Designing a Small Binder for Ribonuclease VapC

Our target is the ribonuclease VapC, from a bacterium of the Terrabacteria group. The site is a mostly helical surface with some loop, where acidic side chains lie among hydrophobic patches. Against it we have a helical minibinder of 82 residues. Every structure and effect here is a model's prediction, untested by experiment.

The target sequence: MTIVVDASFVVAALVDSGPVGTWADRTLESDDLAAPHLMPVEAANILRRAAQSGQITGDAASLVHADLLALSVVYFSYEPFGTRVWELRDNVTCYDAWYVALAEYLDTSMATLDRKLTKASGVRCSFLTPPKED

The starting binder, our current lead: MSNYSLEEIKEIFGEESYERAKGYIRRGEIDVENPEIYNFLYDFLKDYAEETGKTFEQALEAFFYSYFFRKGFGEALREKLQ

A model of the two together, with the target as the first chain:
């Protein structure tokens, strides 16, 4: 089965040693991966900010970025989804709408850490989110 | 194979690093209080460091921040436990 993955989910799978990372790692291993071309750029920026804030070292961020580039992900361009993204613009950000539109097209789930996204009106995909923390 | 106690492992790794390693080891449904698992990890990292010319600290960093490095450890651990 193919799932759509966002940047925060991917970064958690790669580096989070806690329960969210465990869930993300197992989810990532179970399925083939698809994403908008935006995903690796967003993930790289998450890593850049984590290194700048001192949460991780620069060398650590480089190791994670290399793994990000080594993941087997099928990437999709924006233009085929642009009409659907525009339809969703009042319910979700256009960034999120790109992921949603892709998941709708593939008739599959979007794996995300953002539980608020799962409550958006007009969305026609399902979501995979981490188990609740307590 | 090394034969350190858990207290010695915590001293070698540092408390914060020990807890992070424990988080990853827990994923294997293994007794995270079993010192043998951490001694296997220590030997795995030491061998990697020697083979690549890296410090133990750099090997430990690779374990924490390289997803594919951790998968290699997981495979080695499963073979040991068979």
């Amino acid at each position: 089965m193919t799932i759509v993955v966002d940047a925060s989910f991917v970064v958690a799978a790669l580096v989070d040693s806690g329960p969210v990372g465990t869930w993300a790692d197992r989810t990532l291993e179970s399925d083939d991966l698809a994403a908008p071309h935006l995903m690796p750029v967003e993930a790289a920026n998450i890593l850049r900010r984590a290194a700048q804030s001192g949460q991780i070292t620069g060398d650590a961020a480089s190791l994670v970025h290399a793994d990000l580039l080594a993941l087997s992900v099928v990437y999709f361009s924006y233009e085929p989804f642009g009409t659907r993204v525009w339809e969703l613009r009042d319910n979700v950000t256009c960034y999120d709408a790109w992921y949603v539109a892709l998941a709708e097209y593939l008739d599959t789930s979007m794996a995300t850490l953002d539980r608020k996204l799962t409550k958006a009106s007009g969305v026609r995909c399902s979501f995979l989110t981490p188990p609740k923390e307590d | 194979m090394s034969n350190y106690s858990l207290e010695e492992i915590k001293e070698i790794f540092g408390e914060e690093s020990y807890e992070r390693a424990k988080g990853y080891i827990r994923r294997g449904e293994i007794d995270v209080e079993n010192p043998e698992i951490y001694n296997f990890l220590y030997d795995f990292l030491k061998d990697y460091a020697e083979e690549t010319g890296k410090t133990f600290e750099q090997a430990l960093e690779a374990f924490f921040y390289s997803y594919f490095f951790r998968k290699g450890f997981g495979e080695a651990l499963r073979e040991k436990l068979q």

We begin with threonine in place of the binder's Tyr24, tyrosine in place of Arg27 and valine in place of Glu61. Tyr24 hydrogen-bonds to the backbone of target Val15 and rests on Asp16 and Ser17. Arg27 forms a salt bridge with target Asp25 and hydrogen-bonds with Asp16, Thr22 and Arg26, while Glu61 hydrogen-bonds to target Thr57. So, this mutant versus the current lead: it is predicted to bind far more weakly. It has no reliable placement on the target, and we cannot apportion the blame.

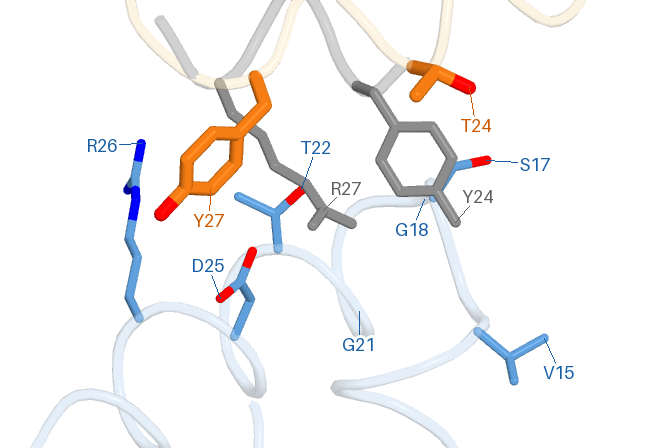
Tyrosine at binder position 27 and threonine at 24 near target Val15, Ser17, Thr22 and Asp25, with old side chains gray, new ones orange and target residues blue. The close-ups each come from a single predicted structure, whose polar contacts are dashed; only those that persist from model to model count as bonds in the text.

Now take lysine alone in place of Tyr24, the residue lying against the target's Val15 to Ser17. With the current lead as the baseline, lysine sharply lowers predicted affinity. No convincing complex forms, perhaps because a flexible, charged chain cannot supply a ring's flat face.

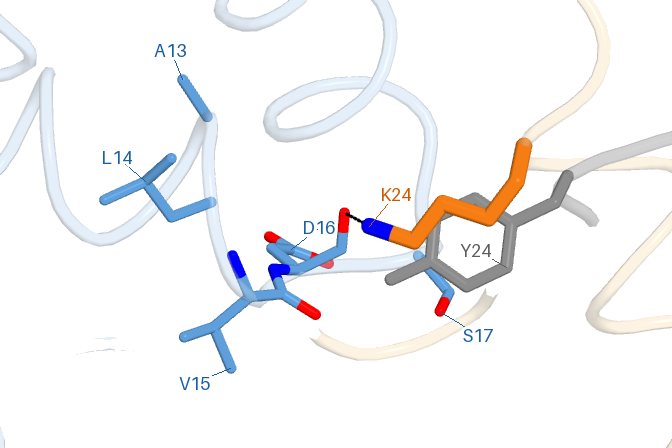
Lysine in place of Tyr24, near target Val15, Asp16 and Ser17.

Next comes leucine in place of Glu61, which bonds to target Thr57 but sits near the like charge of Asp59. Due to this replacement, the modelled interaction is badly undermined, and the binder's position becomes uncertain. Keeping a polar partner for Thr57 may matter more than relieving the repulsion.

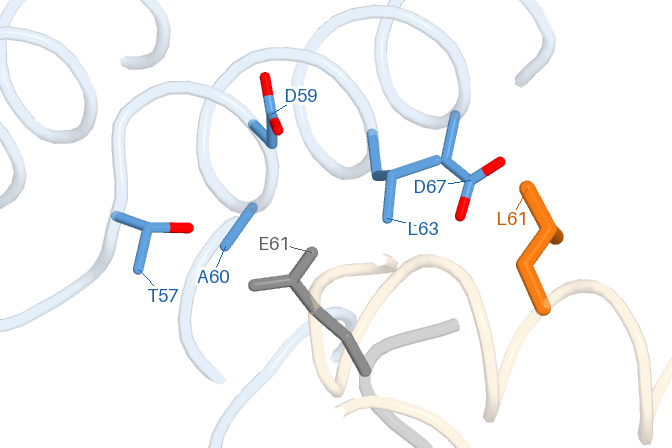
Leucine in place of Glu61, overlaid on the earlier pose near target Thr57 and Asp59.

We return to the ring beside target Asp16 and Ser17, with isoleucine in place of Tyr24. This mutant's predicted affinity decreases steeply, and it finds no dependable docking. Hydrophobicity alone seems insufficient here; a branched side chain is probably the wrong shape.

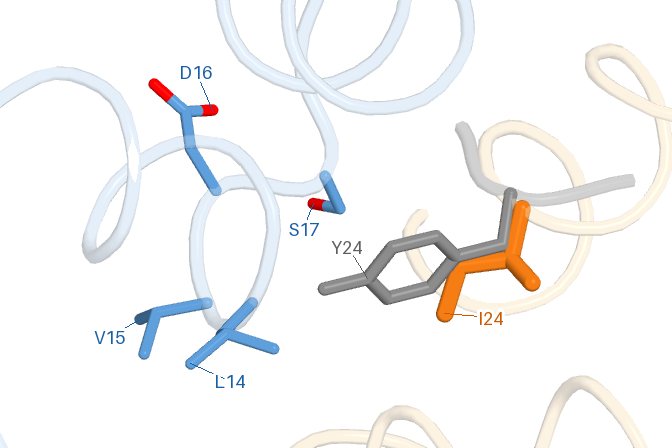
Isoleucine in place of Tyr24, near target Val15, Asp16 and Ser17.

Consider asparagine in place of Tyr65, which covers target Ile56, Ala60, Leu63 and Val64. Asparagine makes computed binding much weaker. The model cannot place the binder securely, plausibly because a short, polar amide leaves that hydrophobic patch uncovered.

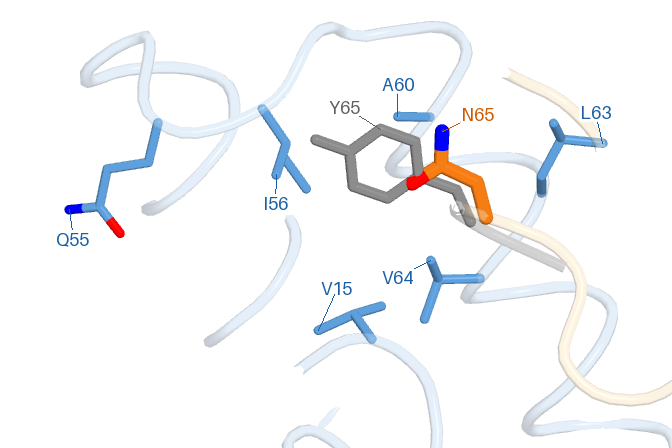
Asparagine in place of Tyr65, near target Ile56, Ala60, Leu63 and Val64.

Then we have arginine in place of Phe68, whose ring leans on target Asp67 and Ala70. Given arginine, the mutant is expected to surpass the current lead in binding. The new side chain forms a salt bridge with Asp67, and a positive charge likely suits that carboxylate better than a nonpolar ring does. We carry Arg68 forward.

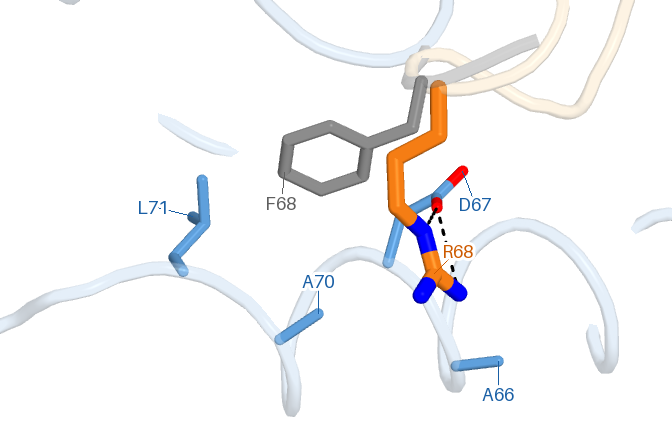
Arginine in place of Phe68, near target Asp67 and Ala70.

Here is histidine in place of Tyr24, giving up tyrosine's hydrogen bond to target Val15. Set side by side, mutant and current lead are predicted to bind about equally. Histidine rests on Ser17, while the binder's Arg20 and Arg27 lose their hydrogen bonds to Val15 and Thr22, respectively. A flat ring, even a small one, seems enough to hold the arrangement. We keep tyrosine.

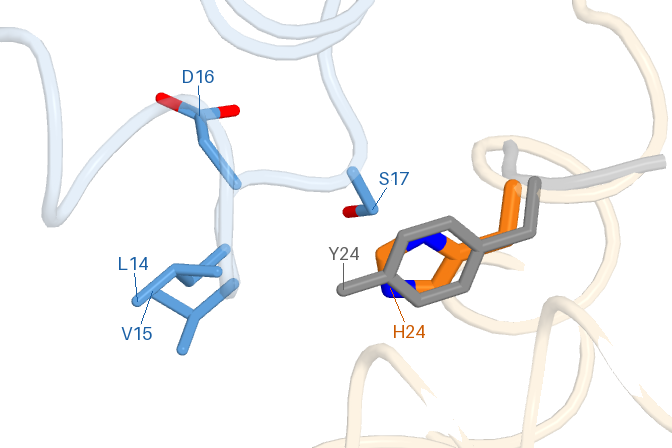
Histidine in place of Tyr24, near target Val15, Asp16 and Ser17.

This mutant has lysine in place of Arg20, glutamine in place of Glu61 and phenylalanine in place of Tyr65. The originals bond to the backbone of target Val15, bond to Thr57 and cover the Ile56 patch, respectively. Relative to the current lead, the set lowers predicted affinity. Lys20 only grazes Ser17, Gln61 only grazes Leu63, and Phe65 keeps the patch except for Ile56. The binder's Tyr67 also loses a hydrogen bond to target Glu29. These losses may add up, but we cannot separate them.

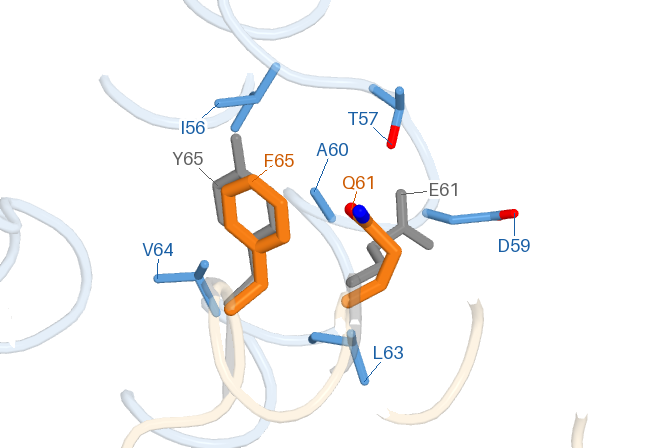
Phenylalanine in place of Tyr65 and glutamine in place of Glu61, near target Ile56, Thr57, Ala60 and Leu63.

Now phenylalanine in place of Tyr24 removes just the hydroxyl from the residue that bonds to target Val15. Due to this replacement, the modelled interaction is reinforced. Phe24 lies across Val15, Asp16 and Ser17, and the binder's Arg27 gains a hydrogen bond to the backbone of Gly21 and closer contact with Asp25. Taken with lysine, isoleucine and histidine, this suggests that the ring matters and the hydroxyl is dispensable. Phe24 joins the current lead.

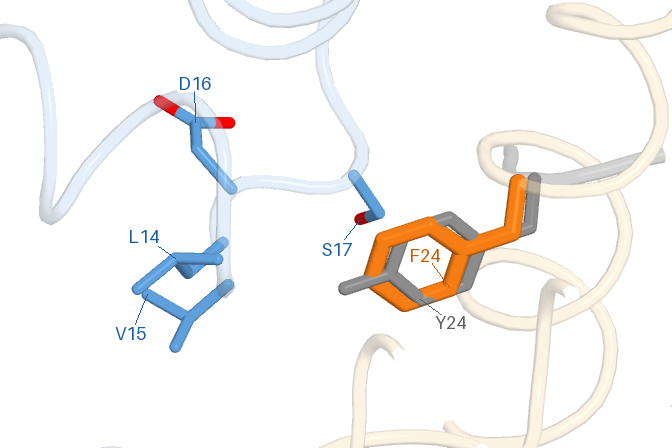
Phenylalanine in place of Tyr24, near target Val15, Asp16 and Ser17.

Next are leucine in place of Phe64, aspartate in place of Gly74 and tyrosine in place of Lys80. Phe64 just brushes target Val15, and the others make no lasting contact. This mutant's predicted affinity increases. None of the new side chains steadily touches the target, but the binder's Ser66 now hydrogen-bonds to target Asp67, and Arg68 settles against Asp67 and Ala70. Meanwhile Arg27, Glu61 and Tyr65 each give up some packing. The effect is presumably indirect and cannot be credited to any one replacement. We keep all three.

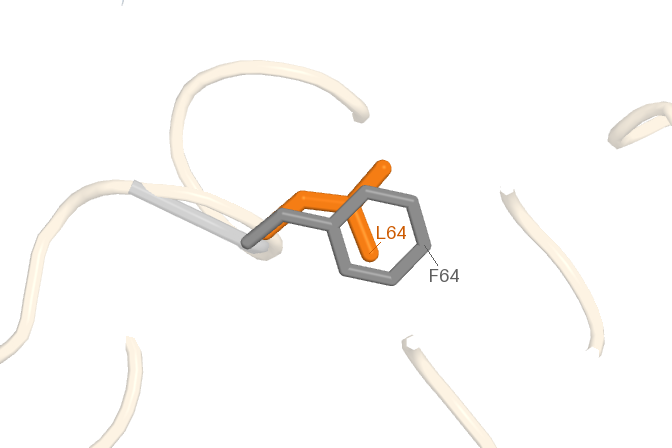
Leucine in place of Phe64, with no target residue near enough to draw.

Take valine in place of Ala21, lysine in place of Arg27 and arginine in place of Tyr67. Ala21 has no steady contact, Arg27 spans target Asp16 to Arg26, and Tyr67 lies against target Ala13, Leu14, Asp25 and Asp67, hydrogen-bonding to both aspartates. Together they make predicted binding essentially no different. Val21 stays clear of the target, and Lys27 keeps the Asp25 salt bridge but not the bonds to Asp16 and Thr22. Arg67 still reaches Leu14 and pairs with Asp25 and Glu29, while the binder's Lys71 lets go of Asp25. Gains and losses may cancel, and the current lead stays.

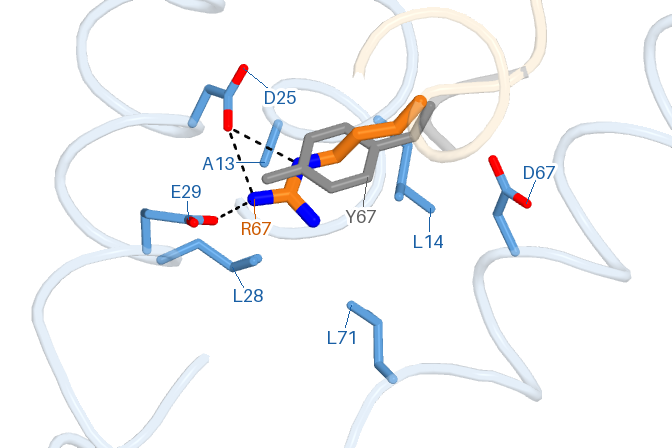
Arginine in place of Tyr67, near target Leu14, Asp25 and Glu29.

Now we have glutamate in place of Lys46, a third-helix residue with no stable target contact. Given this charge reversal, the mutant is expected to roughly equal the current lead. Glu46 makes no contact either, which probably explains the indifference. We retain lysine.

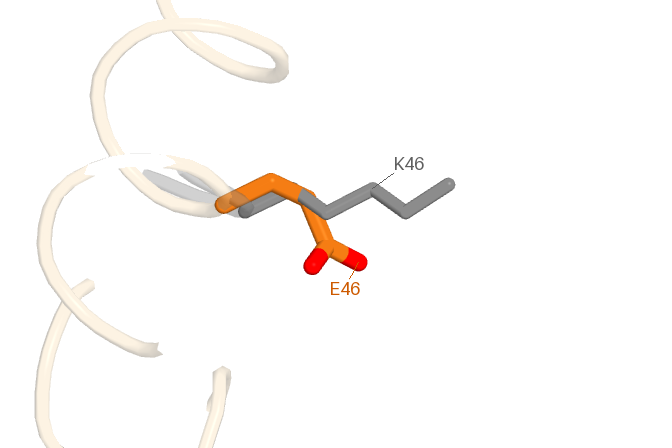
Glutamate in place of Lys46, with no target residue within drawing range.

Consider lysine in place of Arg27, arginine in place of Ala62 and lysine in place of Arg68. The two original arginines pair with target Asp25 and Asp67, and Ala62 skims Leu63. So, mutant versus current lead: the mutant is predicted to bind more weakly. Arg62 rests on Leu63, but Lys27 disengages, Lys68 keeps only a backbone hydrogen bond to Asp67, and the binder's Ser66 releases that aspartate. The lost salt bridges are a plausible cause, though Lys27 held its bridge in another combination and cannot be blamed alone.

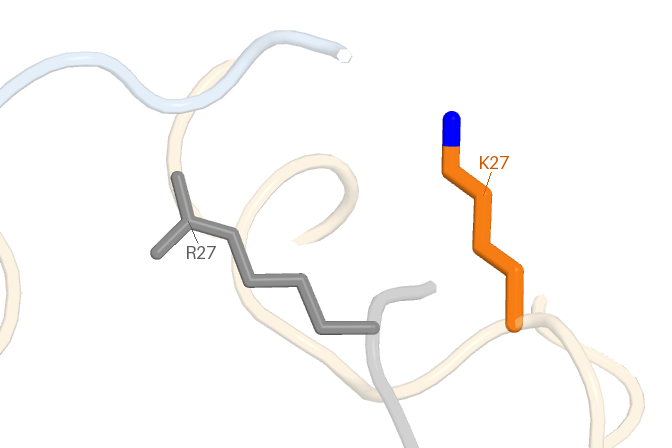
Lysine in place of Arg27, with the old binder overlaid on the new pose and no target residue close enough to show.

Here are phenylalanine in place of Arg20, threonine in place of Gly23 and glutamate in place of Arg27. Arg20 bonds to target Val15, Gly23 lightly touches Ser17, and Arg27 pairs with Asp25. Against the current lead, this set greatly lowers predicted affinity. No trustworthy complex emerges. Glutamate would be expected to repel Asp25, but the other replacements may contribute too.

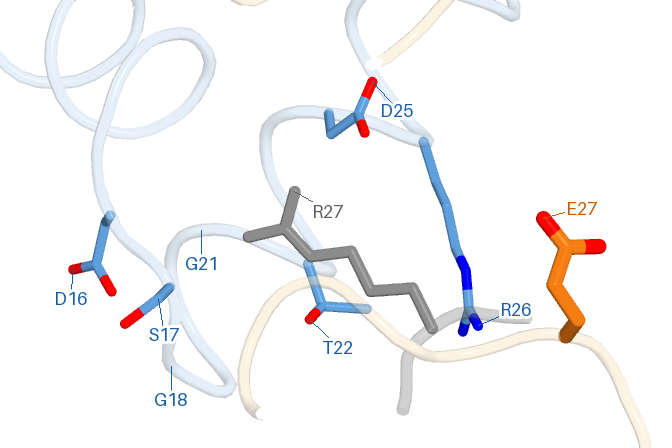
Glutamate in place of Arg27, overlaid on the earlier pose near target Asp16, Thr22 and Asp25.

We move to tyrosine in place of Lys71, which forms salt bridges with target Asp25 and Glu29. Due to tyrosine, the modelled interaction is undermined. The ring finds no steady partner, suggesting that this acidic pair calls for a positive charge.

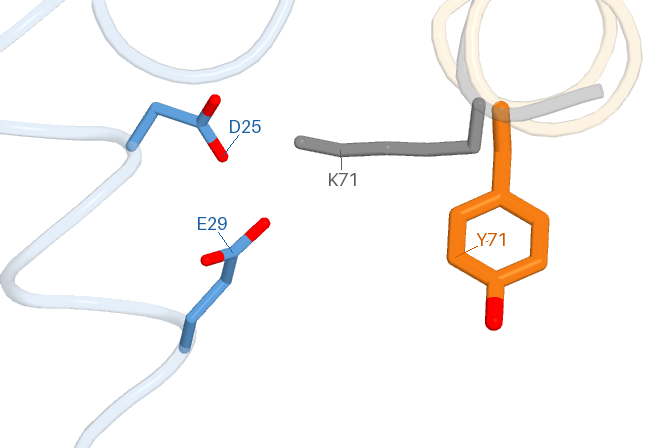
Tyrosine in place of Lys71, near target Asp25 and Glu29.

Next is valine in place of Tyr67, the ring that stretches across target Ala13, Leu14, Asp25 and Asp67. The mutant's predicted affinity decreases greatly. Valine keeps Leu14 and Asp67 but misses Ala13 and Asp25. The binder's Ser66 and Arg68 also lose contacts, although Glu61 and Tyr65 gain some. Since arginine was tolerated here in combination, the position probably needs length and a polar tip that reaches Asp25.

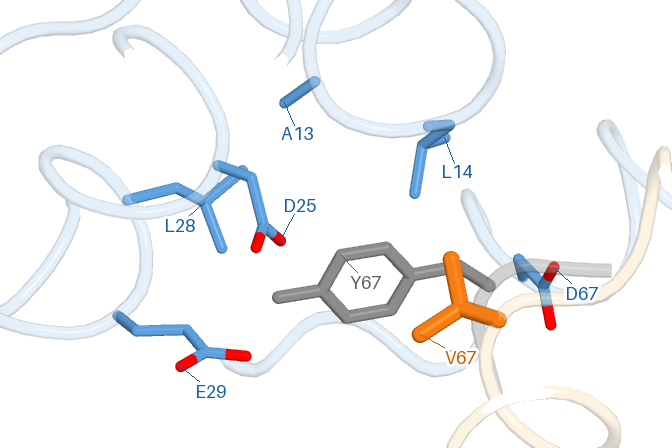
Valine in place of Tyr67, near target Ala13, Leu14, Asp25 and Asp67.

Take phenylalanine in place of Glu61, aspartate in place of Tyr65 and phenylalanine in place of Tyr67. The originals bond to target Thr57, cover Ile56 and Ala60, and bond to Asp25, respectively. These replacements make computed binding far weaker, leaving no well-defined complex. Lost hydrogen bonds and a charge facing the hydrophobic patch could each contribute.

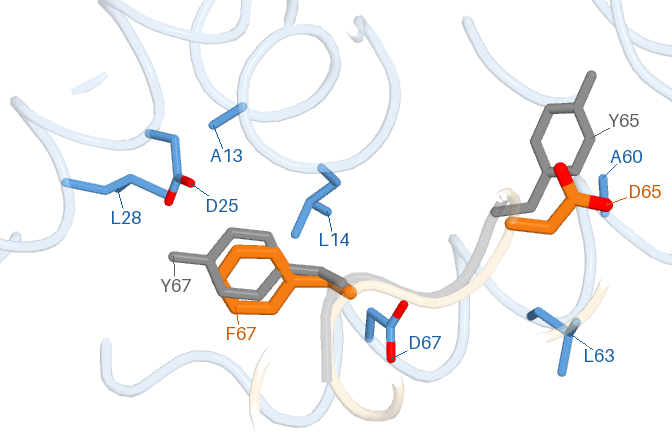
Phenylalanine in place of Tyr67 and aspartate in place of Tyr65, near target Leu14, Asp25, Ala60 and Leu63.

Now consider alanine in place of Arg20, glutamate in place of Phe24 and aspartate in place of Glu61. Arg20 and Phe24 hold the target's Val15 to Ser17, and Glu61 reaches Thr57. Given these replacements, the mutant is expected to fall far short of the current lead. Its placement is unresolved. Trading a ring for an acid beside target Asp16 looks unfavorable, but that effect is not isolated.

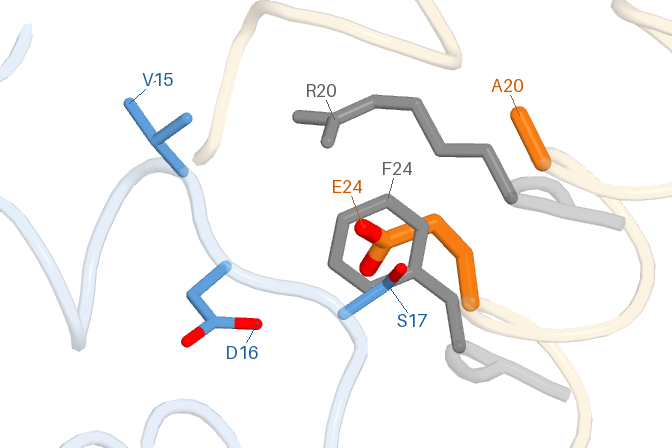
Glutamate in place of Phe24 and alanine in place of Arg20, near target Val15, Asp16 and Ser17.

The best design overall therefore carries Phe24, Leu64, Arg68, Asp74 and Tyr80. It is predicted to bind far better than the start, with a confidently modelled interface.

Its sequence: MSNYSLEEIKEIFGEESYERAKGFIRRGEIDVENPEIYNFLYDFLKDYAEETGKTFEQALEAFLYSYRFRKGFDEALREYLQ

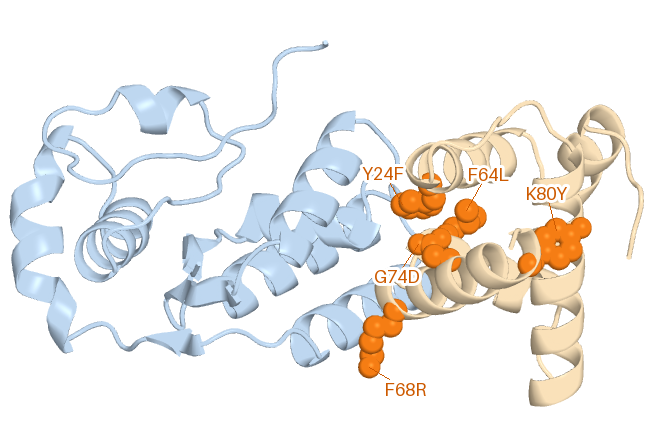
The final complex, with the target pale blue, the binder pale orange and the side chains that differ from the start as orange spheres.

So what does this target want? The predictions favor an aromatic ring at binder position 24, best as phenylalanine, against target Val15 to Ser17. They favor a large ring at 65 over the Ile56 and Ala60 patch, and a long, polar-tipped side chain at 67 spanning Leu14 and Asp25. The target's acids appear to want positive partners: Arg27 for Asp25, Arg68 for Asp67, and Lys71 for Asp25 and Glu29. Hydrogen bonds complete the interface, from binder Arg20 and Arg70 to the target backbone, from Glu61 to Thr57, and from Ser66 to Asp67.

The same predictions argue against nonaromatic residues at 24, leucine at 61, a small polar residue at 65, a short one at 67, and losing the charge at 71. Acids facing the target's acids deserve caution, though that evidence comes from combined replacements, and even Glu61 is worth keeping beside Asp59.